Side-chain edits in a nanobody against a bacterial thioesterase domain-containing protein

A protein surface made mostly of β-strands, with charged and nonpolar side chains close together, poses a mixed chemical problem. A binder has to cover the nonpolar patches without burying nearby charges or backbone groups that lack a partner. The site examined here, on a bacterial thioesterase domain-containing protein, was of this kind, and the binder was a 119-residue nanobody (VHH). All structures and all changes in binding came from computation, and none was measured.

Target sequence: MPCIKPPLSPFGAFVGVTIDDYAEGKATCSIVLKDCHLNNGGRVHGGVLSSLADTAAGAAVRSVRPEHTFAATTDLSISFLRPPTGDKLTAVAEVFHAGKQLYRVEINIFSKNKLVAKSEATFMIVEAMIPPR

Starting nanobody: EVQLVESGGGVVQPGGSLRLSCAASGFTFRIFIMYWYRQAAGIERELIASIIGNGDAYYVDSVKGRFTISRDNSENTMYLQMNSLRAEDTGLYYCATKAIRGGRAQMVWGQGTLVTVSS

Backbone model:
Amino acid sequence: MPCIKPPLSPFGAFVGVTIDDYAEGKATCSIVLKDCHLNNGGRVHGGVLSSLADTAAGAAVRSVRPEHTFAATTDLSISFLRPPTGDKLTAVAEVFHAGKQLYRVEINIFSKNKLVAKSEATFMIVEAMIPPR
Amino acid sequence: EVQLVESGGGVVQPGGSLRLSCAASGFTFRIFIMYWYRQAAGIERELIASIIGNGDAYYVDSVKGRFTISRDNSENTMYLQMNSLRAEDTGLYYCATKAIRGGRAQMVWGQGTLVTVSS
């Protein structure tokens, strides 16, 4: 059976996000932290956490969105609760509302089994462009 | 249909141990966050531990260091090892998960298994 690649964007790949699993409105994503992920104070940059949250949420939505659509993020909020202390971040995303055109996702980000950030995202489901040629 | 069935409850003396099991079916177990809740008489259900698909776990302070949550994704089973049990641990223990029904996430519960800690 051919391996179908997960819906990782070029930016997600550049940041170093891995989509570890996704199904049934849920996704687990991770990132192995490197020096390029740090801010000037030596802590994990908030943009890394935000990118991880958005990627995980998108994967969760992809697992349940209709086949002929794609999803675009309309809102992402994130609260940074404590500094990450490990060498890896794990994001767990769960769709908690799946309407006709709006999907809402909660995302929890962990480091060493401690919650370091909590996020909510809203996606709009959009018709796929151009059918096959 | 999501179904959750707890087992392993019983009567134990203070300081004793019990191991609870939760058999799951009807969903892709490996990706779901699984929860243990407990309910003492006259009190609302409270979350005590949760575990994500990769095995990473979270505990409330009252059980940290005494309880260990685990899962076996190949057997669709979650466990709770309870050590150093105290009288205040007495209650009905539920496994739970969140599933989408009618476009909204809802908690799905097992029937519960009773744990009694008494002399």

Residues were numbered sequentially along each chain rather than by an antibody scheme. In the starting model, the nanobody's CDR1 loop lay across target residues D21 to A27, CDR2 reached target V92 and N113, and CDR3 ran beside the target strand from V95 to A98. Each candidate carried one edit to the best design so far.

Candidate 1. Next to the starting design, the K98D variant was predicted to bind the target far worse. K98 in CDR3 had formed a hydrogen bond, involving the backbone, with target K26. With aspartate there, the nanobody could not be placed reliably on the target. Reversing the charge near the acidic target residues E94 and E106 may have caused repulsion, and K98 was retained.

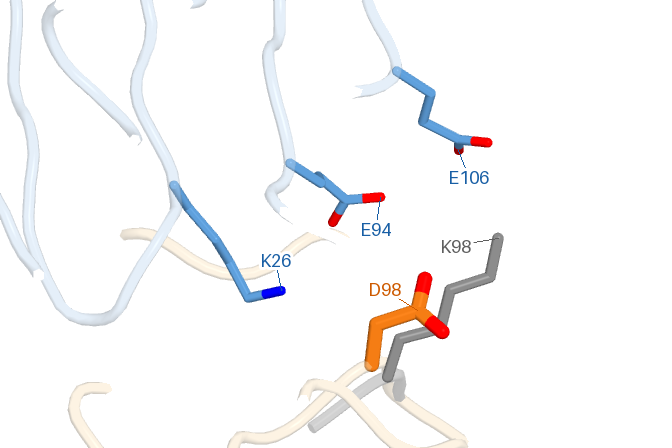
K98D laid onto the earlier design's pose, with the old side chain in gray, the new one in orange and target K26, E94 and E106 in blue. The close-ups each come from a single predicted structure, whose polar contacts are dashed; the description keeps to bonds found in a majority of the models.

Candidate 2. The I100L variant was modelled as a far stronger binder than the starting design. Both isoleucine and leucine at this CDR3 position rested against target V95, so no new partner accounted for the gain. Leucine has the same volume but branches one carbon farther from the backbone, which may have let it fit more comfortably beside the target strand. The edit was carried forward.

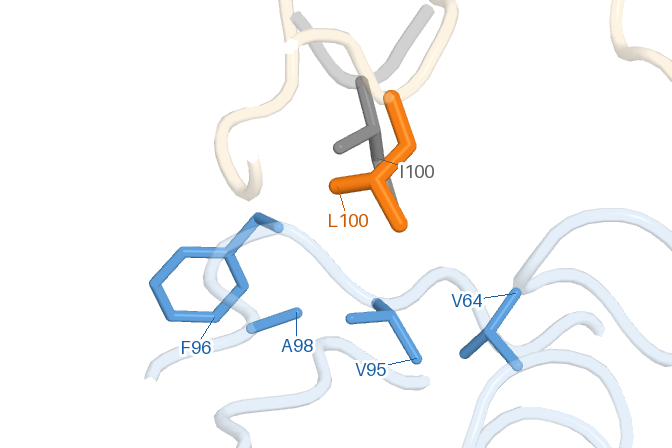
I100L with target V64, V95, F96 and A98.

Candidate 3. I52M, compared with the best design so far, was predicted to reduce affinity. I52 in CDR2 lay against target V92, and methionine kept that contact while also reaching target F110. The extra reach brought no benefit, possibly because a flexible, unbranched chain costs more to hold in place than a compact one. I52 stayed.

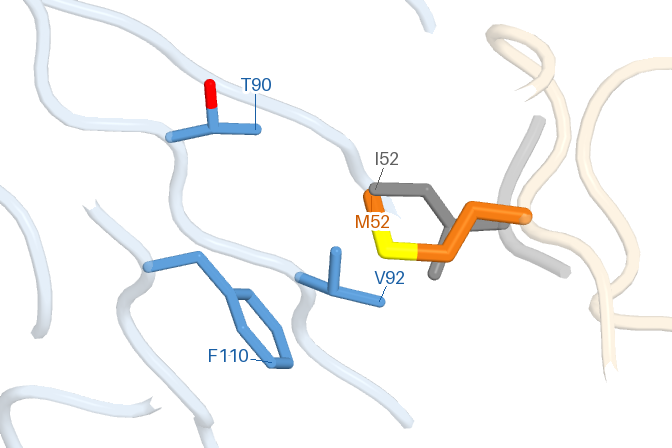
I52M with target T90, V92 and F110.

Candidate 4. Introduced into the best design so far, I31W greatly loosened predicted binding. I31 in CDR1 nestled among target D21, Y22, K26 and A27, whereas the tryptophan variant gave no dependable model of the complex. The indole ring was probably too large for so closely surrounded a position, and the edit was dropped.

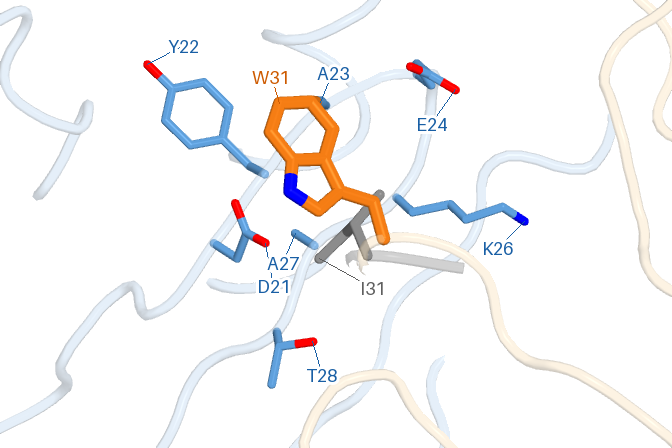
I31W with target residues including D21, Y22, K26 and A27.

Candidate 5. T28K yielded a binder expected to grip the target about as firmly as the best design so far. Lysine at this CDR1 position kept the contact with target A23 and the backbone hydrogen bond to target E24. Threonine's additional hydrogen bond to E24 disappeared, as did the packing of binder R30 against target D21. Either these losses mattered little or a positive charge near acidic residues offset them. The nanobody kept T28.

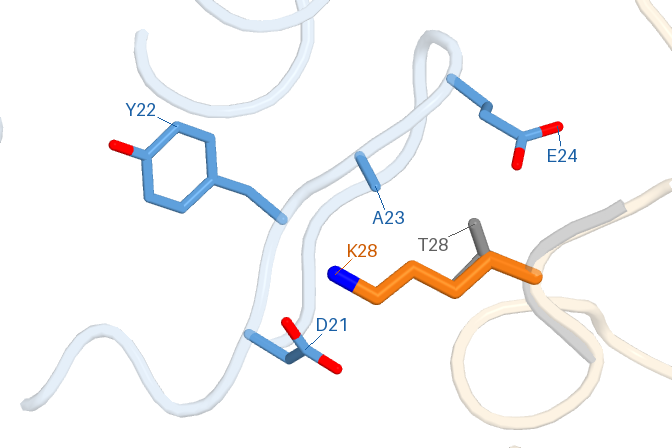
T28K with target D21, Y22, A23 and E24.

Candidate 6. After I33T, the modelled interface was plausibly more stable than that of the best design so far. I33 in CDR1 had leaned on target V92, while threonine only grazed target V92 and E94, and binder R30 again lost its packing against target D21. The contacts therefore did not explain the gain, although a small polar side chain may be an easier neighbour for the E94 carboxylate. The edit was carried forward.

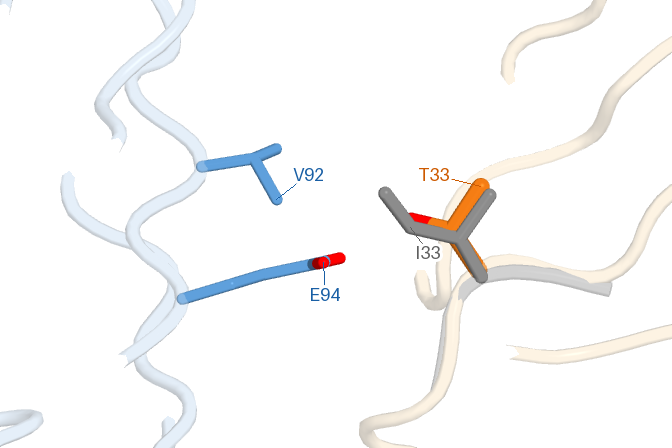
I33T with target V92 and E94.

Candidate 7. Next to the best design so far, the G103R variant was predicted to bind about equally well. The main-chain hydrogen bond between this CDR3 position and target A98 persisted. Arginine added packing against target A98 and K100 but brought its positive charge close to that lysine, so the effects may have cancelled. G103 was retained.

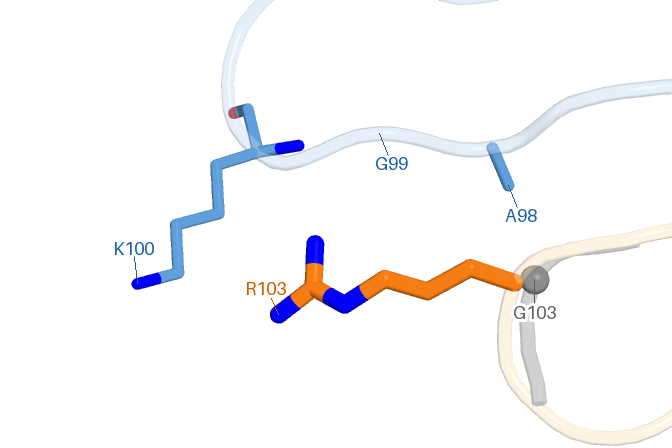
G103R with target A98, G99 and K100.

Candidate 8. The I31V variant was computed to be a far weaker binder than the best design so far. Valine still touched target D21, Y22 and K26, but it lost target A27 and met A23 instead. Being one carbon shorter, it may have filled the space less completely, though that modest shift did not readily explain so large a loss. I31 stayed.

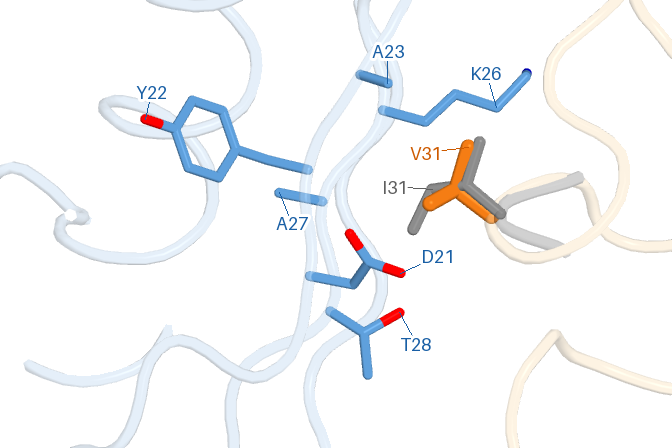
I31V with target D21, Y22, A23, K26, A27 and T28.

Candidate 9. L100F, compared with the best design so far, was predicted to reduce affinity sharply. L100 in CDR3 sat against target V95, and with phenylalanine no trustworthy binding arrangement emerged. A larger, rigid ring may have been hard to accommodate between the loop and the target strand. The edit was discarded.

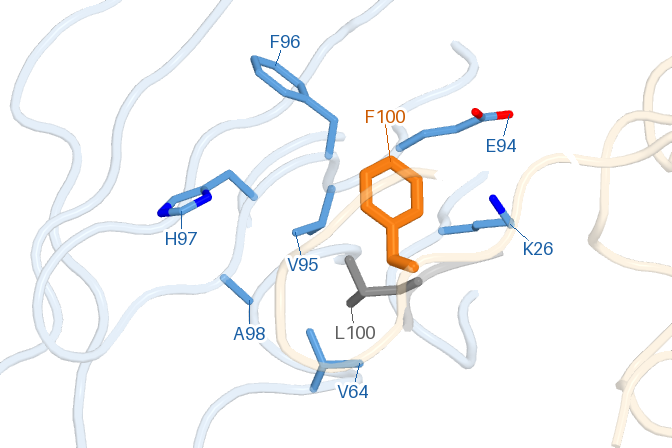
L100F laid onto the earlier design's pose, with target K26, V64 and E94 to A98.

Candidate 10. Built into the best design so far, F32Y tightened predicted binding. F32 in CDR1 lay against target E24 and K26. Tyrosine preserved that packing and added a hydrogen bond to E24. The gain probably came from its hydroxyl, which can donate to a carboxylate while the ring stays in place. The edit was carried forward alongside I100L and I33T.

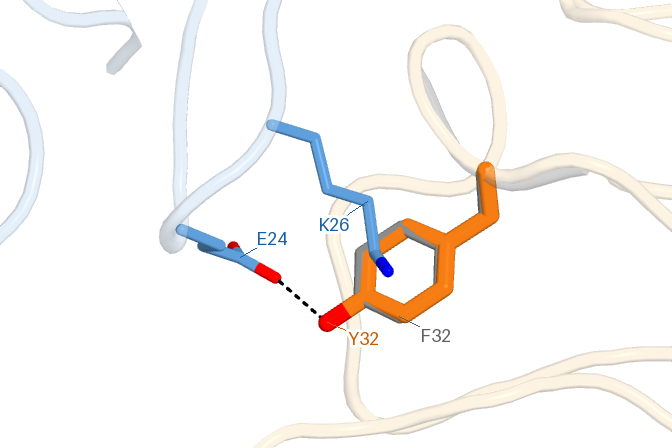
F32Y with target E24 and K26.

Candidate 11. I31V, now made beside Y32, yielded a binder expected to hold the target about as firmly as the best design so far. As in candidate 8, valine exchanged target A27 for A23 and kept the other contacts, so these did not explain the different outcome. The neighbouring tyrosine may have steadied CDR1 enough to tolerate the smaller residue, or the difference may have reflected variability in the predictions. I31 was retained.

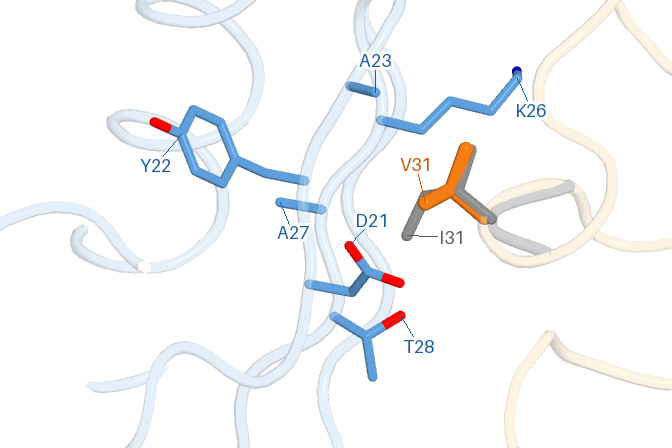
I31V with target residues including D21, A23, K26 and A27.

Candidate 12. After R30V, the modelled interface was plausibly less stable. In the best design so far, R30 in CDR1 lay against target D21 and formed a salt bridge with it. Valine, short and uncharged, scarcely reached that aspartate. Loss of the charge pair was the likely cause, since losing the packing alone had been tolerated in candidates 5 and 6. R30 stayed.

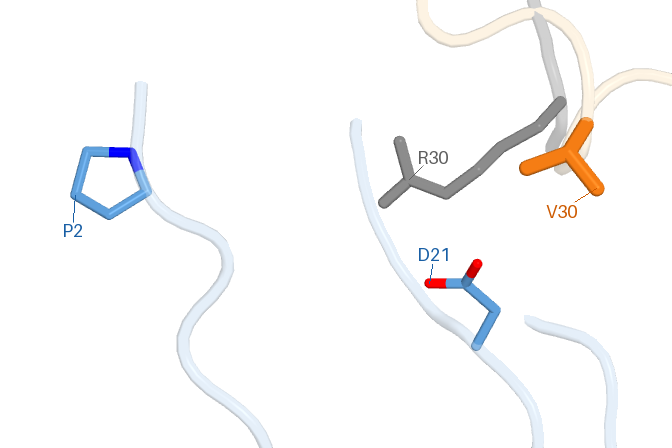
R30V with target P2 and D21.

Candidate 13. Next to the best design so far, the T33H variant was predicted to bind worse. Threonine in CDR1 made only glancing contact with target V92 and E94, and histidine brushed E94 alone. These faint contacts offered little explanation. Since both histidine and isoleucine fared worse than threonine, small size may have mattered more here than polarity alone. T33 was retained.

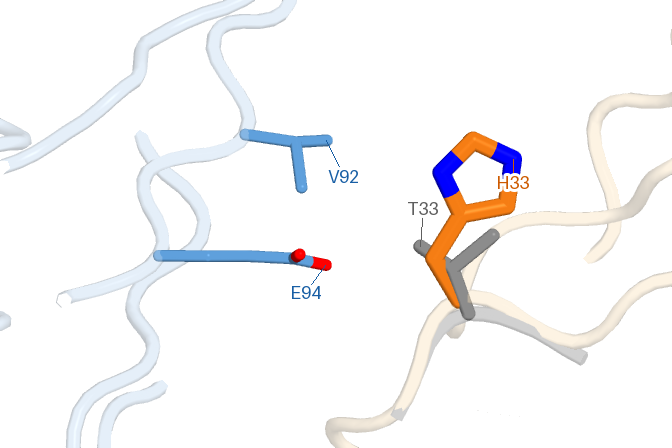
T33H with target V92 and E94.

Candidate 14. The A105F variant was modelled as a far weaker binder than the best design so far. A105 in CDR3 touched target F96 and shared a main-chain hydrogen bond with it. Phenylalanine kept these interactions and also reached target E94, so no lost contact accounted for the decline. The ring may have crowded the paired backbones or shielded the E94 carboxylate from water. The edit was dropped.

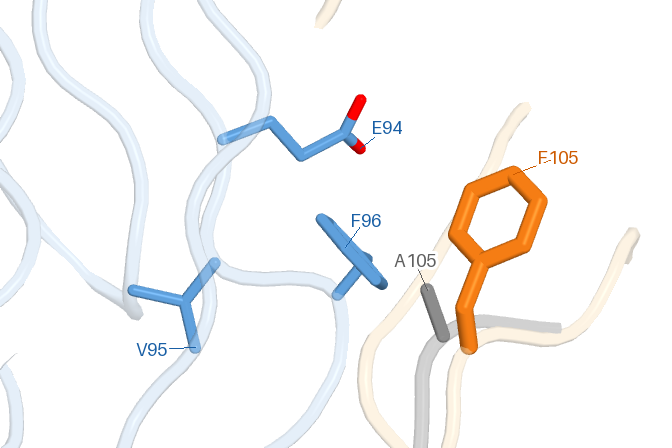
A105F with target E94, V95 and F96.

Candidate 15. G103N, compared with the best design so far, was predicted to leave affinity about unchanged. Asparagine maintained the main-chain hydrogen bond with target A98 and added no contact. Together with the arginine variant, this suggested that the position contributed through its backbone and accepted quite different side chains. G103 stayed.

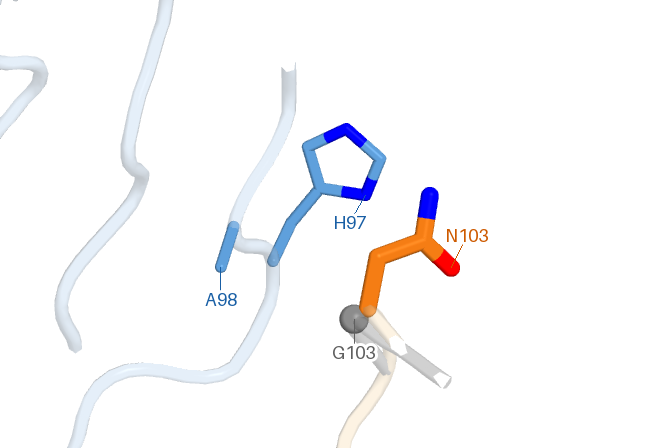
G103N with target H97 and A98.

Candidate 16. Placed in the best design so far, Y32R greatly loosened predicted binding. Y32 had rested on target E24 and K26 and hydrogen-bonded to E24, whereas the arginine variant could not be positioned with any certainty. Arginine might have paired with the glutamate, but it lacks the ring common to phenylalanine and tyrosine and may have been repelled by K26. Y32 was retained.

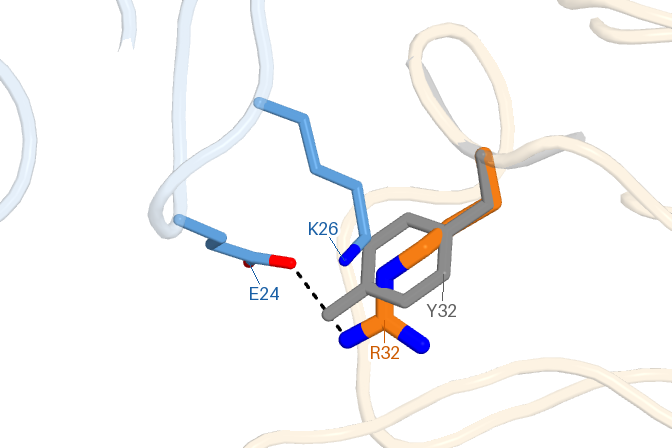
Y32R with target E24 and K26.

Candidate 17. L100F, this time in the presence of Y32, yielded a binder expected to grip far less firmly than the best design so far. Here the complex could be modelled, and phenylalanine touched target V95, F96, H97 and A98, where leucine had met only V95. The wider contact evidently did not mean a better fit, and the ring may have strained the alignment of CDR3 with the strand. The edit was discarded.

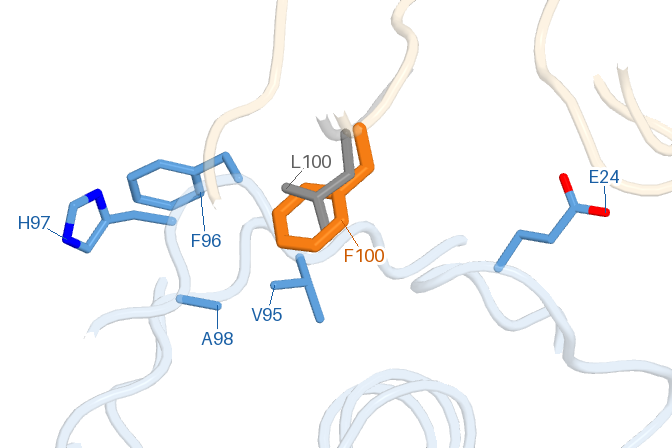
L100F with target E24 and V95 to A98.

Candidate 18. After L100I, which restored the starting residue, the modelled interface was plausibly less stable than that of the best design so far. Either side chain lay against target V95, so the contacts again failed to distinguish them. The result agreed in direction with candidate 2 and supported a preference for leucine's shape. L100 was retained.

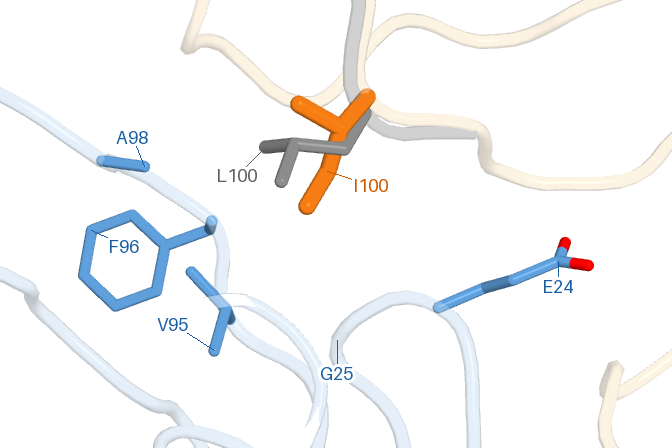
L100I with target E24, G25, V95, F96 and A98.

The best design overall was candidate 10, which combined F32Y, I33T and I100L. It was predicted to bind far better than the starting nanobody, and its interface was modelled with confidence.

Final nanobody: EVQLVESGGGVVQPGGSLRLSCAASGFTFRIYTMYWYRQAAGIERELIASIIGNGDAYYVDSVKGRFTISRDNSENTMYLQMNSLRAEDTGLYYCATKALRGGRAQMVWGQGTLVTVSS

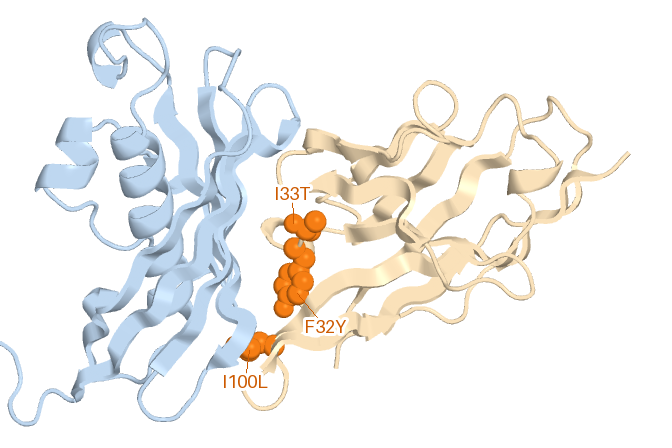
The whole final complex, with the target in pale blue, the nanobody in pale orange and the side chains changed by F32Y, I33T and I100L as orange spheres.

In CDR1, the predictions favored a close chemical match to the target segment from D21 to A27. This meant arginine at binder position 30 to pair with target D21, and an aromatic ring at 32, preferably tyrosine, to cover target E24 and K26 and hydrogen-bond to E24. Position 31 suited a medium aliphatic residue, with isoleucine more dependable than valine, and position 33 suited the small, polar threonine. In CDR2, compact I52 was preferred to methionine against target V92. Binder D56 and Y58 also met the target around F110 and N113, but neither was varied.

In CDR3, the predictions favored backbone pairing of binder positions 103 and 105 with target A98 and F96, together with leucine at 100 against target V95, a small residue at 105 and lysine rather than aspartate at 98. Binder positions 28 and 103 tolerated the replacements tried, all of which kept their backbone hydrogen bonds. The changes most strongly disfavored included bulky aromatics at binder positions 31, 100 and 105, a negative charge at 98 and arginine at 32. Larger side chains that merely touched more of the target did not improve predicted binding.